# Mutating a nanobody against Streptomyces DsbA

The target is the disulfide bond formation protein DsbA from Streptomyces: MDHSPAVLDFWCELQCPDCRTALADLHALRERYGDRLEVRLRHFPLEKHKHAYAAAQAAEEAFTQGRGWAYTEAVLETTGDLAARGEPYLVRTAEALGLDAEEFDTALIDGRHLLAVDADQAEGRAIGVTGTPTYVIGGERLDGGQGQEGLRARIEEIADRLLAGA

The starting nanobody, numbered sequentially along its chain, is: QVQLVESGGGLVQAGGSLRLSCAASGRTFKIYLMGWFRQAPGKERDIVAAINLRSGITYYADSVKGRFTISRDNAKNTVYLQMNSLKPEDTAVYYCNAQERRDSGSPSYHSWGQGTQVTVSS

The predicted pose of the binder on its target:
Amino acid sequence: MDHSPAVLDFWCELQCPDCRTALADLHALRERYGDRLEVRLRHFPLEKHKHAYAAAQAAEEAFTQGRGWAYTEAVLETTGDLAARGEPYLVRTAEALGLDAEEFDTALIDGRHLLAVDADQAEGRAIGVTGTPTYVIGGERLDGGQGQEGLRARIEEIADRLLAGA
Amino acid sequence: QVQLVESGGGLVQAGGSLRLSCAASGRTFKIYLMGWFRQAPGKERDIVAAINLRSGITYYADSVKGRFTISRDNAKNTVYLQMNSLKPEDTAVYYCNAQERRDSGSPSYHSWGQGTQVTVSS
């Protein structure tokens, strides 16, 4: 099959507990679809979370260094530590994953990722994202916060349709 | 594979103006963000202004809001920084930066220019 993968945009905020919970669904989707489903991290920092913006920038630097998803998942798994320890925790997590900690710390200071995060947030608002997690696949926006039932099954239904029609 | 060439720097009296240009060449079709950073002697490099080439949405550091304007000419793959009411503390090397949107789990890619000196005398 020479078809392009189905694309799932995962609108996420790294201090969000519901995004942490969503990791199980993302792992299941990756296991089911493999390379046929491309999961993209899209930033939607929430104003109520003090370190949301810094964590989004940190994730972008981790993508620059080739470990973006590993970093993102590590931070999501430890949201309480980020809340308690702040930005030094972001650098220590990068170091624990073998990333270049000096370049990582520089990237959090010099603003190189600010516009990428702002651009995601602005696009998210433009398409109706109001909270995290939110999934976009096949042109359909699915709200993943606040206990949406059957969410993974709906994502799978859309993905199957896209892959069948490709 | 993107090359960035800055121009327009120089020496100017406080209160004066300069216009910086940054022309992008090479594989420019994935560039979606361009911006300006600056580094004064003994200080960290810091963002000044940036623009989304598709939407036109802009960002400015607080220290330059109201004085600097970033703009684009997409036909020339060029961005400009109009710098008005210049102050001695604006003295720095100004670097152009371009960012490609990452796909999938691909690395984010940034390209940097070699810099152009801006010196503001009192």
């Amino acid at each position: 099959m020479d078809h392009s993968p189905a694309v799932l945009d995962f609108w996420c905020e790294l201090q969000c507990p519901d995004c942490r919970t969503a990791l199980a669904d993302l792992h299941a989707l990756r296991e089911r679809y493999g390379d046929r489903l491309e999961v993209r991290l899209r930033h939607f920092p929430l104003e109520k979370h003090k370190h949301a913006y810094a964590a989004a920038q940190a994730a972008e630097e981790a993508f620059t260094q080739g470990r973006g998803w590993a970093y993102t998942e590590a931070v999501l798994e430890t949201t309480g530590d980020l809340a308690a320890r702040g930005e030094p925790y972001l650098v220590r997590t990068a170091e624990a994953l073998g990333l270049d900690a000096e370049e990582f710390d520089t990237a959090l200071i010099d603003g190189r990722h600010l516009l990428a995060v702002d651009a995601d947030q602005a696009e998210g608002r433009a398409i109706g994202v109001t909270g995290t997690p939110t999934y976009v696949i096949g042109g359909e926006r699915l709200d993943g916060g606040q206990g949406q039932e059957g969410l993974r099954a709906r994502i799978e239904e859309i993905a199957d349709r896209l892959l069948a029609g490709a | 594979q993107v090359q960035l060439v800055e121009s327009g720097g120089g020496l100017v009296q406080a209160g004066g103006s300069l216009r910086l240009s940054c022309a992008a060449s090479g594989r420019t079709f994935k560039i979606y963000l361009m911006g300006w950073f600056r580094q004064a002697p003994g200080k960290e490099r810091d963002i000044v202004a940036a623009i989304n080439l598709r939407s036109g949405i802009t960002y400015y550091a607080d220290s330059v809001k109201g004085r600097f304007t970033i703009s684009r000419d997409n036909a020339k793959n060029t961005v400009y920084l109009q710098m008005n009411s210049l102050k001695p503390e604006d003295t720095a090397v100004y670097y152009c930066n371009a960012q490609e949107r990452r796909d999938s789990g691909s690395p984010s890619y940034h390209s940097w220019g070699q810099g152009t000196q801006v010196t503001v005398s009192s």

All structures and binding effects here are model predictions, and experiments might show something different.

## 1. Position 104 in CDR3

Does mutating the nanobody from S to P at position 104 enhance affinity, reduce it, or leave it unchanged? It is predicted to reduce affinity.

S104 rests against the target's E38 and hydrogen-bonds to it through its backbone. Proline has no backbone NH and restricts the loop's shape, either of which might matter, but the mutant cannot be placed reliably on the target. The starting design remains the template, the best design so far, on which each mutant is built and judged.

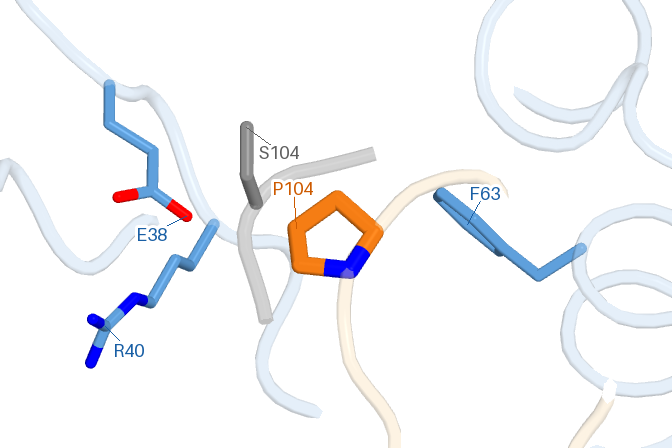
S to P at position 104 near target E38, R40 and F63, with the old side chain gray, the new one orange and target residues blue. In every panel, a dashed line is a polar contact in that particular model; the description keeps to bonds found in a majority of the models.

## 2. Positions 33, 59 and 102

Is the interaction likely to be reinforced by L to F at position 33, Y to E at position 59 and R to T at position 102 together? No, it is predicted to be undermined.

In the template, L33 in CDR1 lies against target L115 and A116, and Y59 in CDR2 against target L114. R102 in CDR3 forms a salt bridge with target E60, hydrogen-bonds to the L41 backbone and leans on F63. The mutant has no dependable pose, and none of its mutations can be blamed individually.

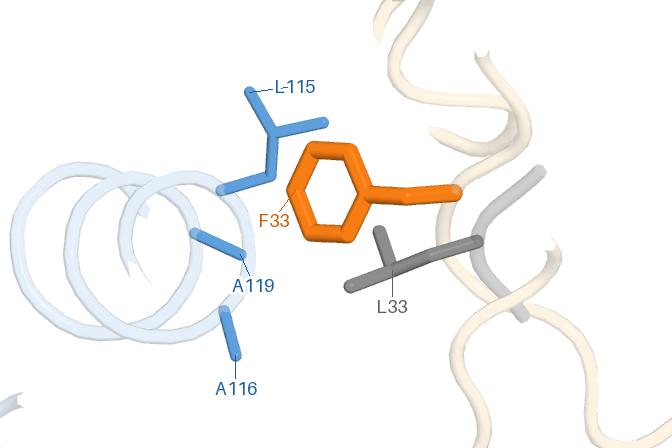
L to F at position 33, with target L115, A116 and A119.

## 3. Position 109 in CDR3

Is Y to K at position 109 deleterious to binding? No, it is predicted to be advantageous.

Neither the tyrosine nor the lysine keeps a steady contact with the target, so the contacts do not explain the gain. An indirect effect on the loop is possible. K109 joins the template.

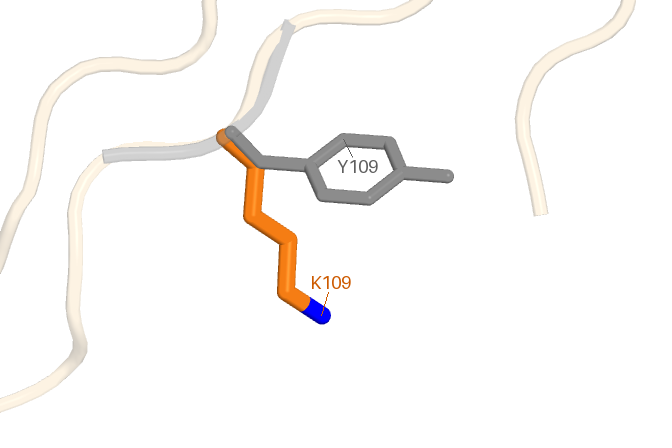
Y to K at position 109, with no target residue close enough to draw.

## 4. Position 59 in CDR2

How would you classify the effect on affinity of Y to R at position 59? The prediction is affinity-enhancing.

Arginine preserves the tyrosine's contact with target L114 and adds a salt bridge to target D118. It probably suits this helix because its long hydrocarbon stem can cover the leucine while its positive tip reaches the nearby acid. R59 is carried forward.

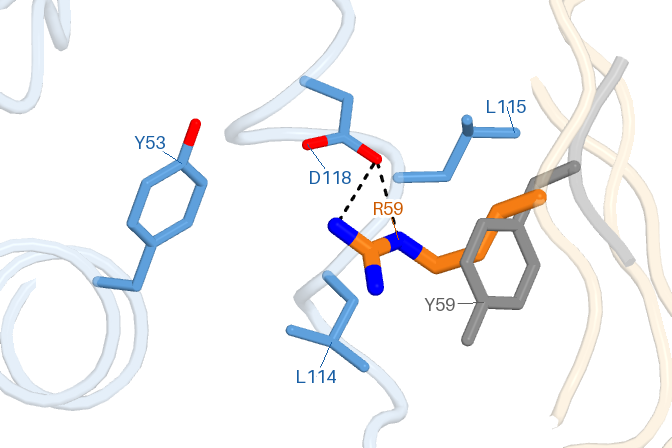
Y to R at position 59, with target Y53, L114, L115 and D118.

## 5. Position 100 in CDR3

Would E to V at position 100 reinforce the interaction? No, it is predicted to undermine it severely.

E100 has no lasting contact with the target, yet the valine mutant yields no trustworthy pose. The contacts offer no explanation, although the glutamate might help CDR3 hold its shape. The template keeps E100.

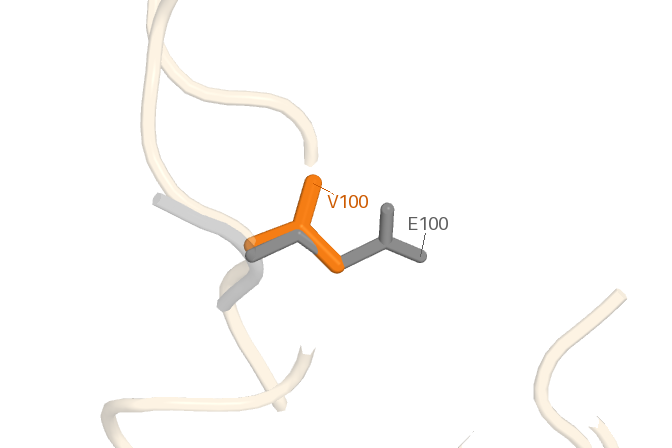
E to V at position 100, with the mutant laid onto the template's pose and no target residue close enough to draw.

## 6. Positions 52, 59 and 110

Is it deleterious to combine N to A at position 52, R to I at position 59 and H to T at position 110? Yes, strongly so in the prediction.

Position 52 in CDR2 only grazes target L115 and A119 with either side chain. I59 touches target L114, L115 and D118 but cannot form a salt bridge. In CDR3, T110 gives up the histidine's contacts with target R112 and H113.

Elsewhere, nanobody I57 settles against target A122, and nanobody D103 approaches the similarly charged target E38. Framework E44 leaves target I109, while framework R45 loses both its salt bridge to target D110 and its proximity to R112. The lost salt bridges and histidine contacts are plausible causes, but they cannot be separated. The template stays.

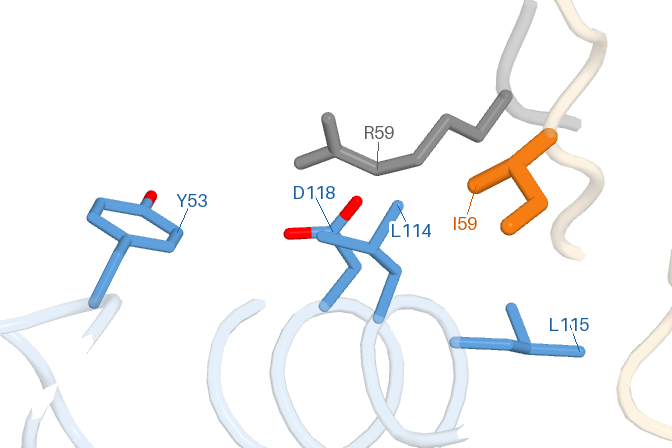
R to I at position 59, with target Y53, L114, L115 and D118.

## 7. Position 33 in CDR1

Is L to I at position 33 affinity-enhancing, affinity-reducing or neutral? It is predicted to be strongly affinity-enhancing.

Both side chains sit against target L115 and A116, so no new partner accounts for the gain. Isoleucine is the same size as leucine but branches closer to the backbone, which may fit this nonpolar patch more snugly. I33 enters the template.

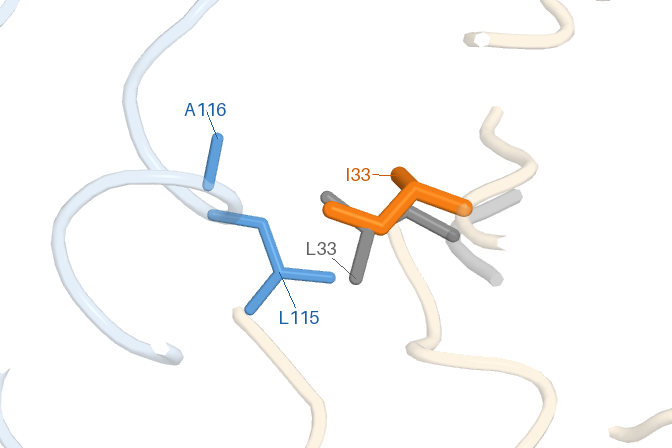
L to I at position 33, with target L115 and A116.

## 8. Position 103 in CDR3

Is the interaction likely to be reinforced by D to Y at position 103? No, it is predicted to stay about as it is.

The aspartate only brushes target E38, whereas the tyrosine lies against R40 on a target strand. Meanwhile, nanobody S108 loses its hydrogen bond to the backbone of target T64. Gain and loss may cancel, and the template keeps D103.

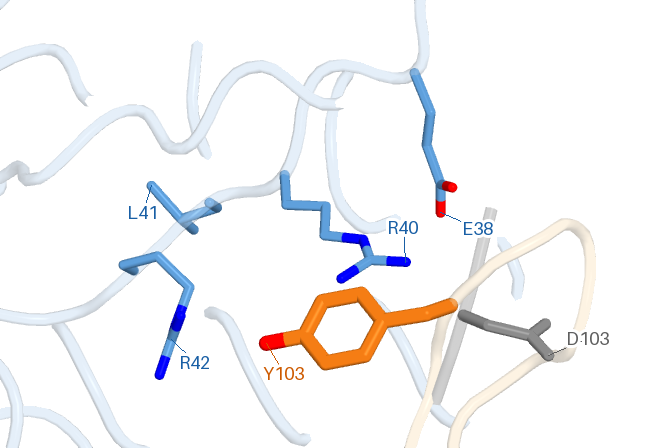
D to Y at position 103, with target E38, R40, L41 and R42.

## 9. Positions 33, 50 and 57

Are I to S at position 33, A to P at position 50 and I to A at position 57 jointly deleterious? Yes, they are predicted to be highly deleterious.

All these positions face target L115, with I33 also meeting A116 and I57 lightly touching A122. Serine and alanine offer less nonpolar surface than isoleucine, and proline could distort the start of CDR2. Any of these might contribute, since no reliable pose emerges to tell them apart. The template is unchanged.

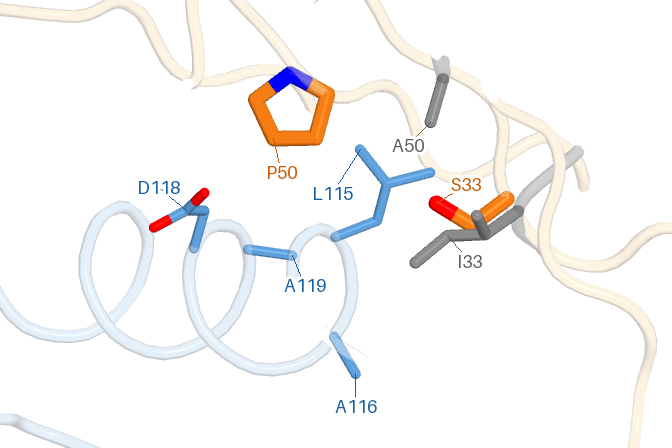
I to S at position 33 and A to P at position 50, with target L115, A116, D118 and A119.

## 10. Position 104 in CDR3

With K109, R59 and I33 in the template, how would you classify S to P at position 104? It is predicted to be affinity-reducing.

This time the mutant can be placed on the target. P104 still rests against target E38, but the backbone hydrogen bond is gone, as expected for a residue without an NH. That loss probably goes uncompensated here, and S104 stays.

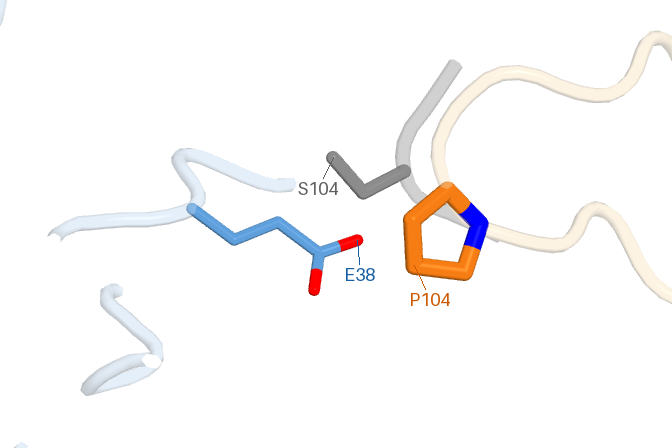
S to P at position 104, with target E38.

## 11. Position 104 in CDR3

Would S to A at position 104 reinforce the interaction? No, the prediction leaves it essentially as is.

Alanine retains both the contact with target E38 and the backbone hydrogen bond. Taken with the proline result, this suggests that the backbone matters here more than the serine hydroxyl. The template keeps S104.

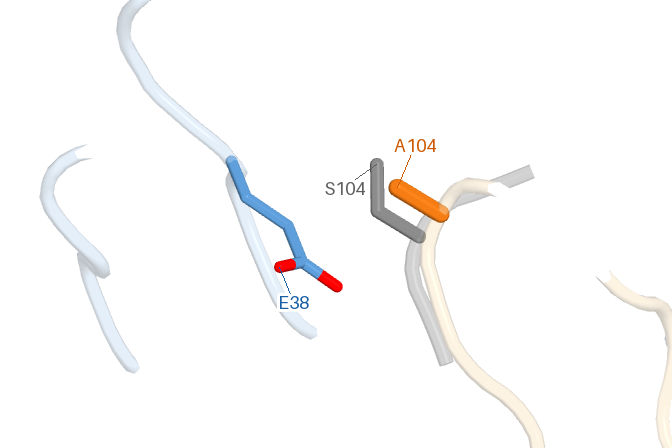
S to A at position 104, with target E38.

## 12. Position 33 in CDR1

Is I to M at position 33 deleterious to binding? Yes, it is predicted to be very harmful.

The mutant's position on the target becomes uncertain. Methionine is nonpolar too, but it is longer, unbranched and more flexible. Since leucine also does less well than isoleucine, the patch at target L115 and A116 seems to select for shape as well as hydrophobicity. I33 stays.

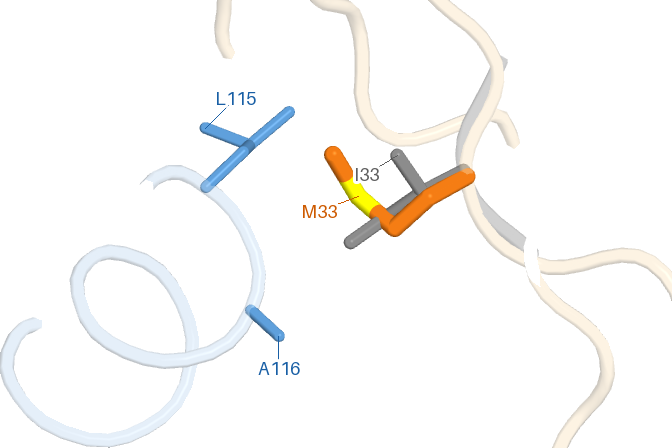
I to M at position 33, with the mutant laid onto the template's pose beside target L115 and A116.

## 13. Position 102 in CDR3

Does R to H at position 102 enhance affinity, reduce it, or make no difference? It is predicted to reduce it.

Histidine still touches target F63 but loses the salt bridge to E60 and the hydrogen bond to the L41 backbone. It is shorter than arginine and mostly uncharged, so it probably cannot serve those polar partners. The template keeps R102.

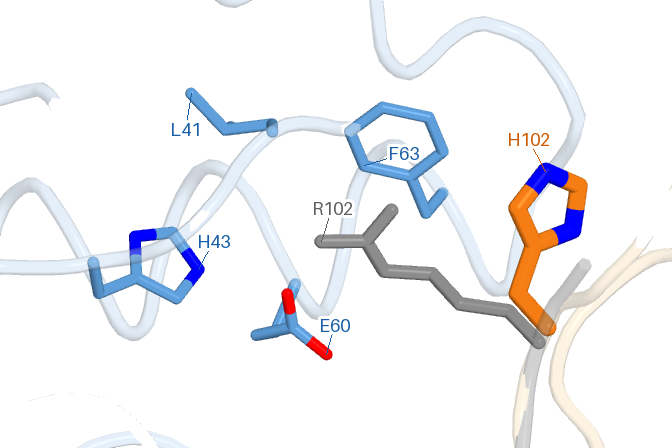
R to H at position 102, with target L41, H43, E60 and F63.

## 14. Position 102 in CDR3

Is the interaction likely to be reinforced by R to D at position 102? No, it is predicted to be greatly undermined.

Aspartate holds none of the arginine's contacts, and its negative charge may be repelled by target E60. The disturbance spreads along the loop: S104 loses its hydrogen bond to target E38, and S108 its hydrogen bonds to target T64. Nanobody P107 does come to rest on target F63, but the mutant is set aside.

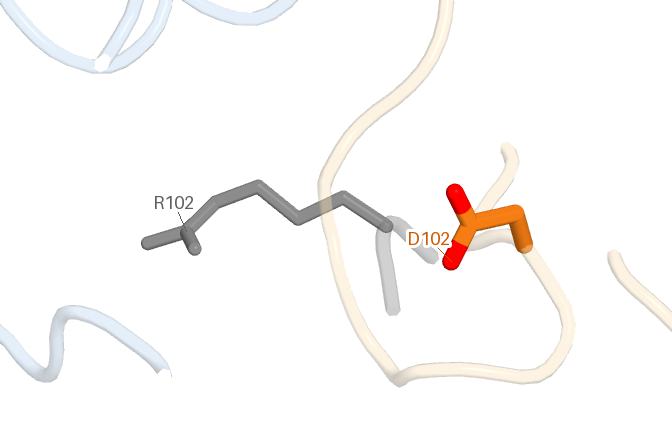
R to D at position 102, with the old binder laid onto the new pose and no target residue close enough to draw.

## 15. Position 102 in CDR3

Is R to E at position 102 deleterious? Yes, severely so in the prediction.

Despite its longer reach, glutamate also finds no steady partner, and the nanobody shifts on the target. Framework F37 leaves target G111, S104 no longer rests on target E38, and S108 loses its bond to the target's T64 backbone. The similar results for both acids point to charge as the problem. R102 stays.

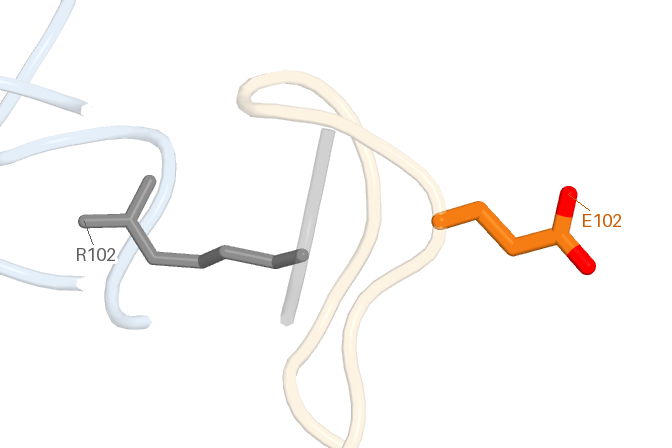
R to E at position 102, with the old binder laid onto the new pose and no target residue close enough to draw.

## 16. Position 102 in CDR3

Where does R to S at position 102 fall: affinity-enhancing, affinity-reducing or neutral? It is predicted to be affinity-reducing.

Serine makes no stable contact with the target. S104 also stops resting on target E38, and S108 loses its hydrogen bonds to target T64. The penalty is milder than with the acids, suggesting that losing arginine costs something and adding negative charge costs more. The template is retained.

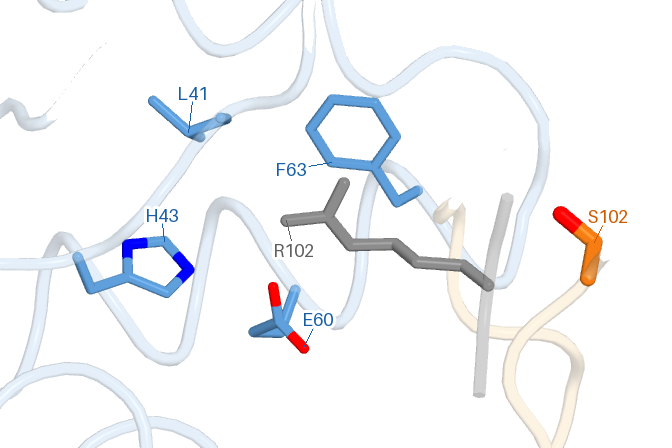
R to S at position 102, with target L41, H43, E60 and F63.

## 17. Position 58 in CDR2

Would T to N at position 58 reinforce the interaction? No, it is predicted to change little.

Both residues merely skim target L115. Exchanging one small polar side chain for another probably matters little with so slight a contact, and T58 stays.

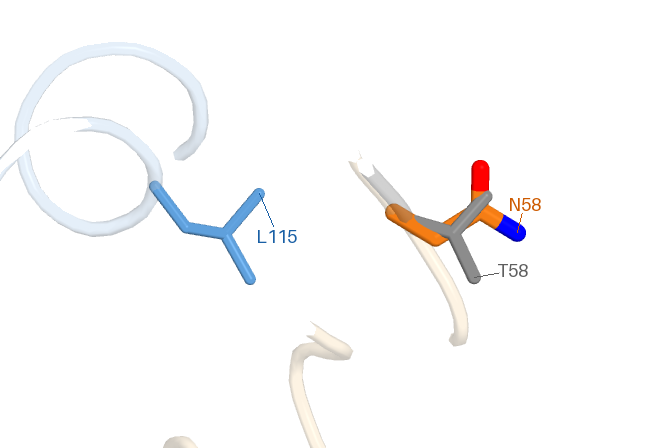
T to N at position 58, with target L115.

## 18. Positions 57, 103 and 104

Is it deleterious to combine I to L at position 57, D to Y at position 103 and S to P at position 104? No, it is predicted to be advantageous.

Where I57 only grazes target L115 and A122, L57 nestles against L115, D118 and A119. Y103 lies against target R40, and P104 trades the serine's hold on target E38 for light contact with R40 and R42. Nanobody R102 loses its interactions with target L41, E60 and F63, so this arrangement apparently does without them.

Alone, Y103 is predicted to be neutral and P104 harmful, which makes L57 a tempting explanation. However, it is never tested by itself, and the CDR3 mutations may behave differently as a pair. The whole set is carried forward.

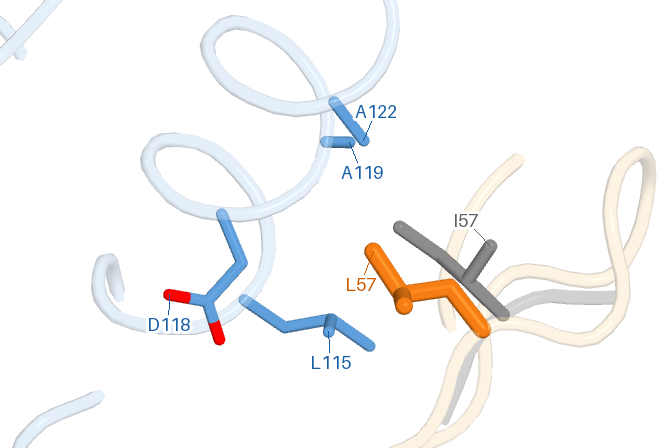
I to L at position 57, with target L115, D118, A119 and A122.

## What the predictions favor

The best design overall carries I33, L57, R59, Y103, P104 and K109. It has a confidently modelled interface and is predicted to bind far better than the starting nanobody.

Its sequence is: QVQLVESGGGLVQAGGSLRLSCAASGRTFKIYIMGWFRQAPGKERDIVAAINLRSGLTRYADSVKGRFTISRDNAKNTVYLQMNSLKPEDTAVYYCNAQERRYPGSPSKHSWGQGTQVTVSS

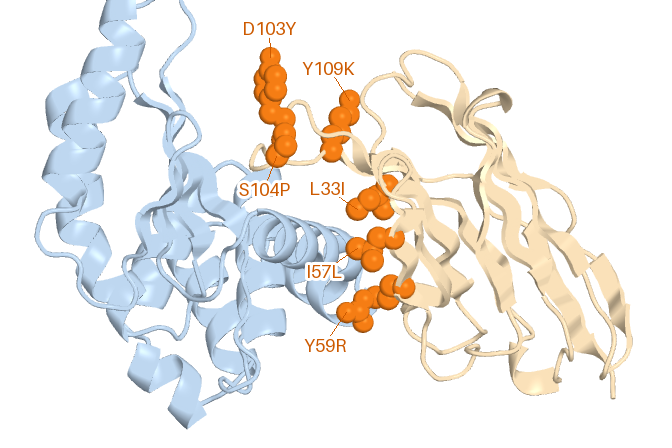
The final complex, with the target pale blue, the binder pale orange and side chains that differ from the start as orange spheres.

The predictions favor close nonpolar coverage of the target helix around L115. Nanobody position 33 does best with isoleucine, supported in the final design by a small A50 and by L57. Position 59 favors arginine, which both covers target L114 and pairs with D118.

Beside that patch, framework R45 forms a salt bridge and I47 a backbone hydrogen bond with target D110. F37 lies against target D110 and R112, and nanobody H110 against R112 and H113. These contacts look worth preserving, though none is tested alone.

CDR3 allows more than one arrangement. With D103 and S104, the predictions favor arginine at position 102, reaching target E60, and a backbone NH at position 104. In the final design, the loop instead sets Y103 against target R40 and P107 against F63, while S108 hydrogen-bonds to T64. K109 and E100 are also favored, although neither shows a steady contact.

The predictions argue against methionine at position 33, valine at position 100, replacing R102 on its own (especially with an acid), and proline at position 104 as a lone mutation.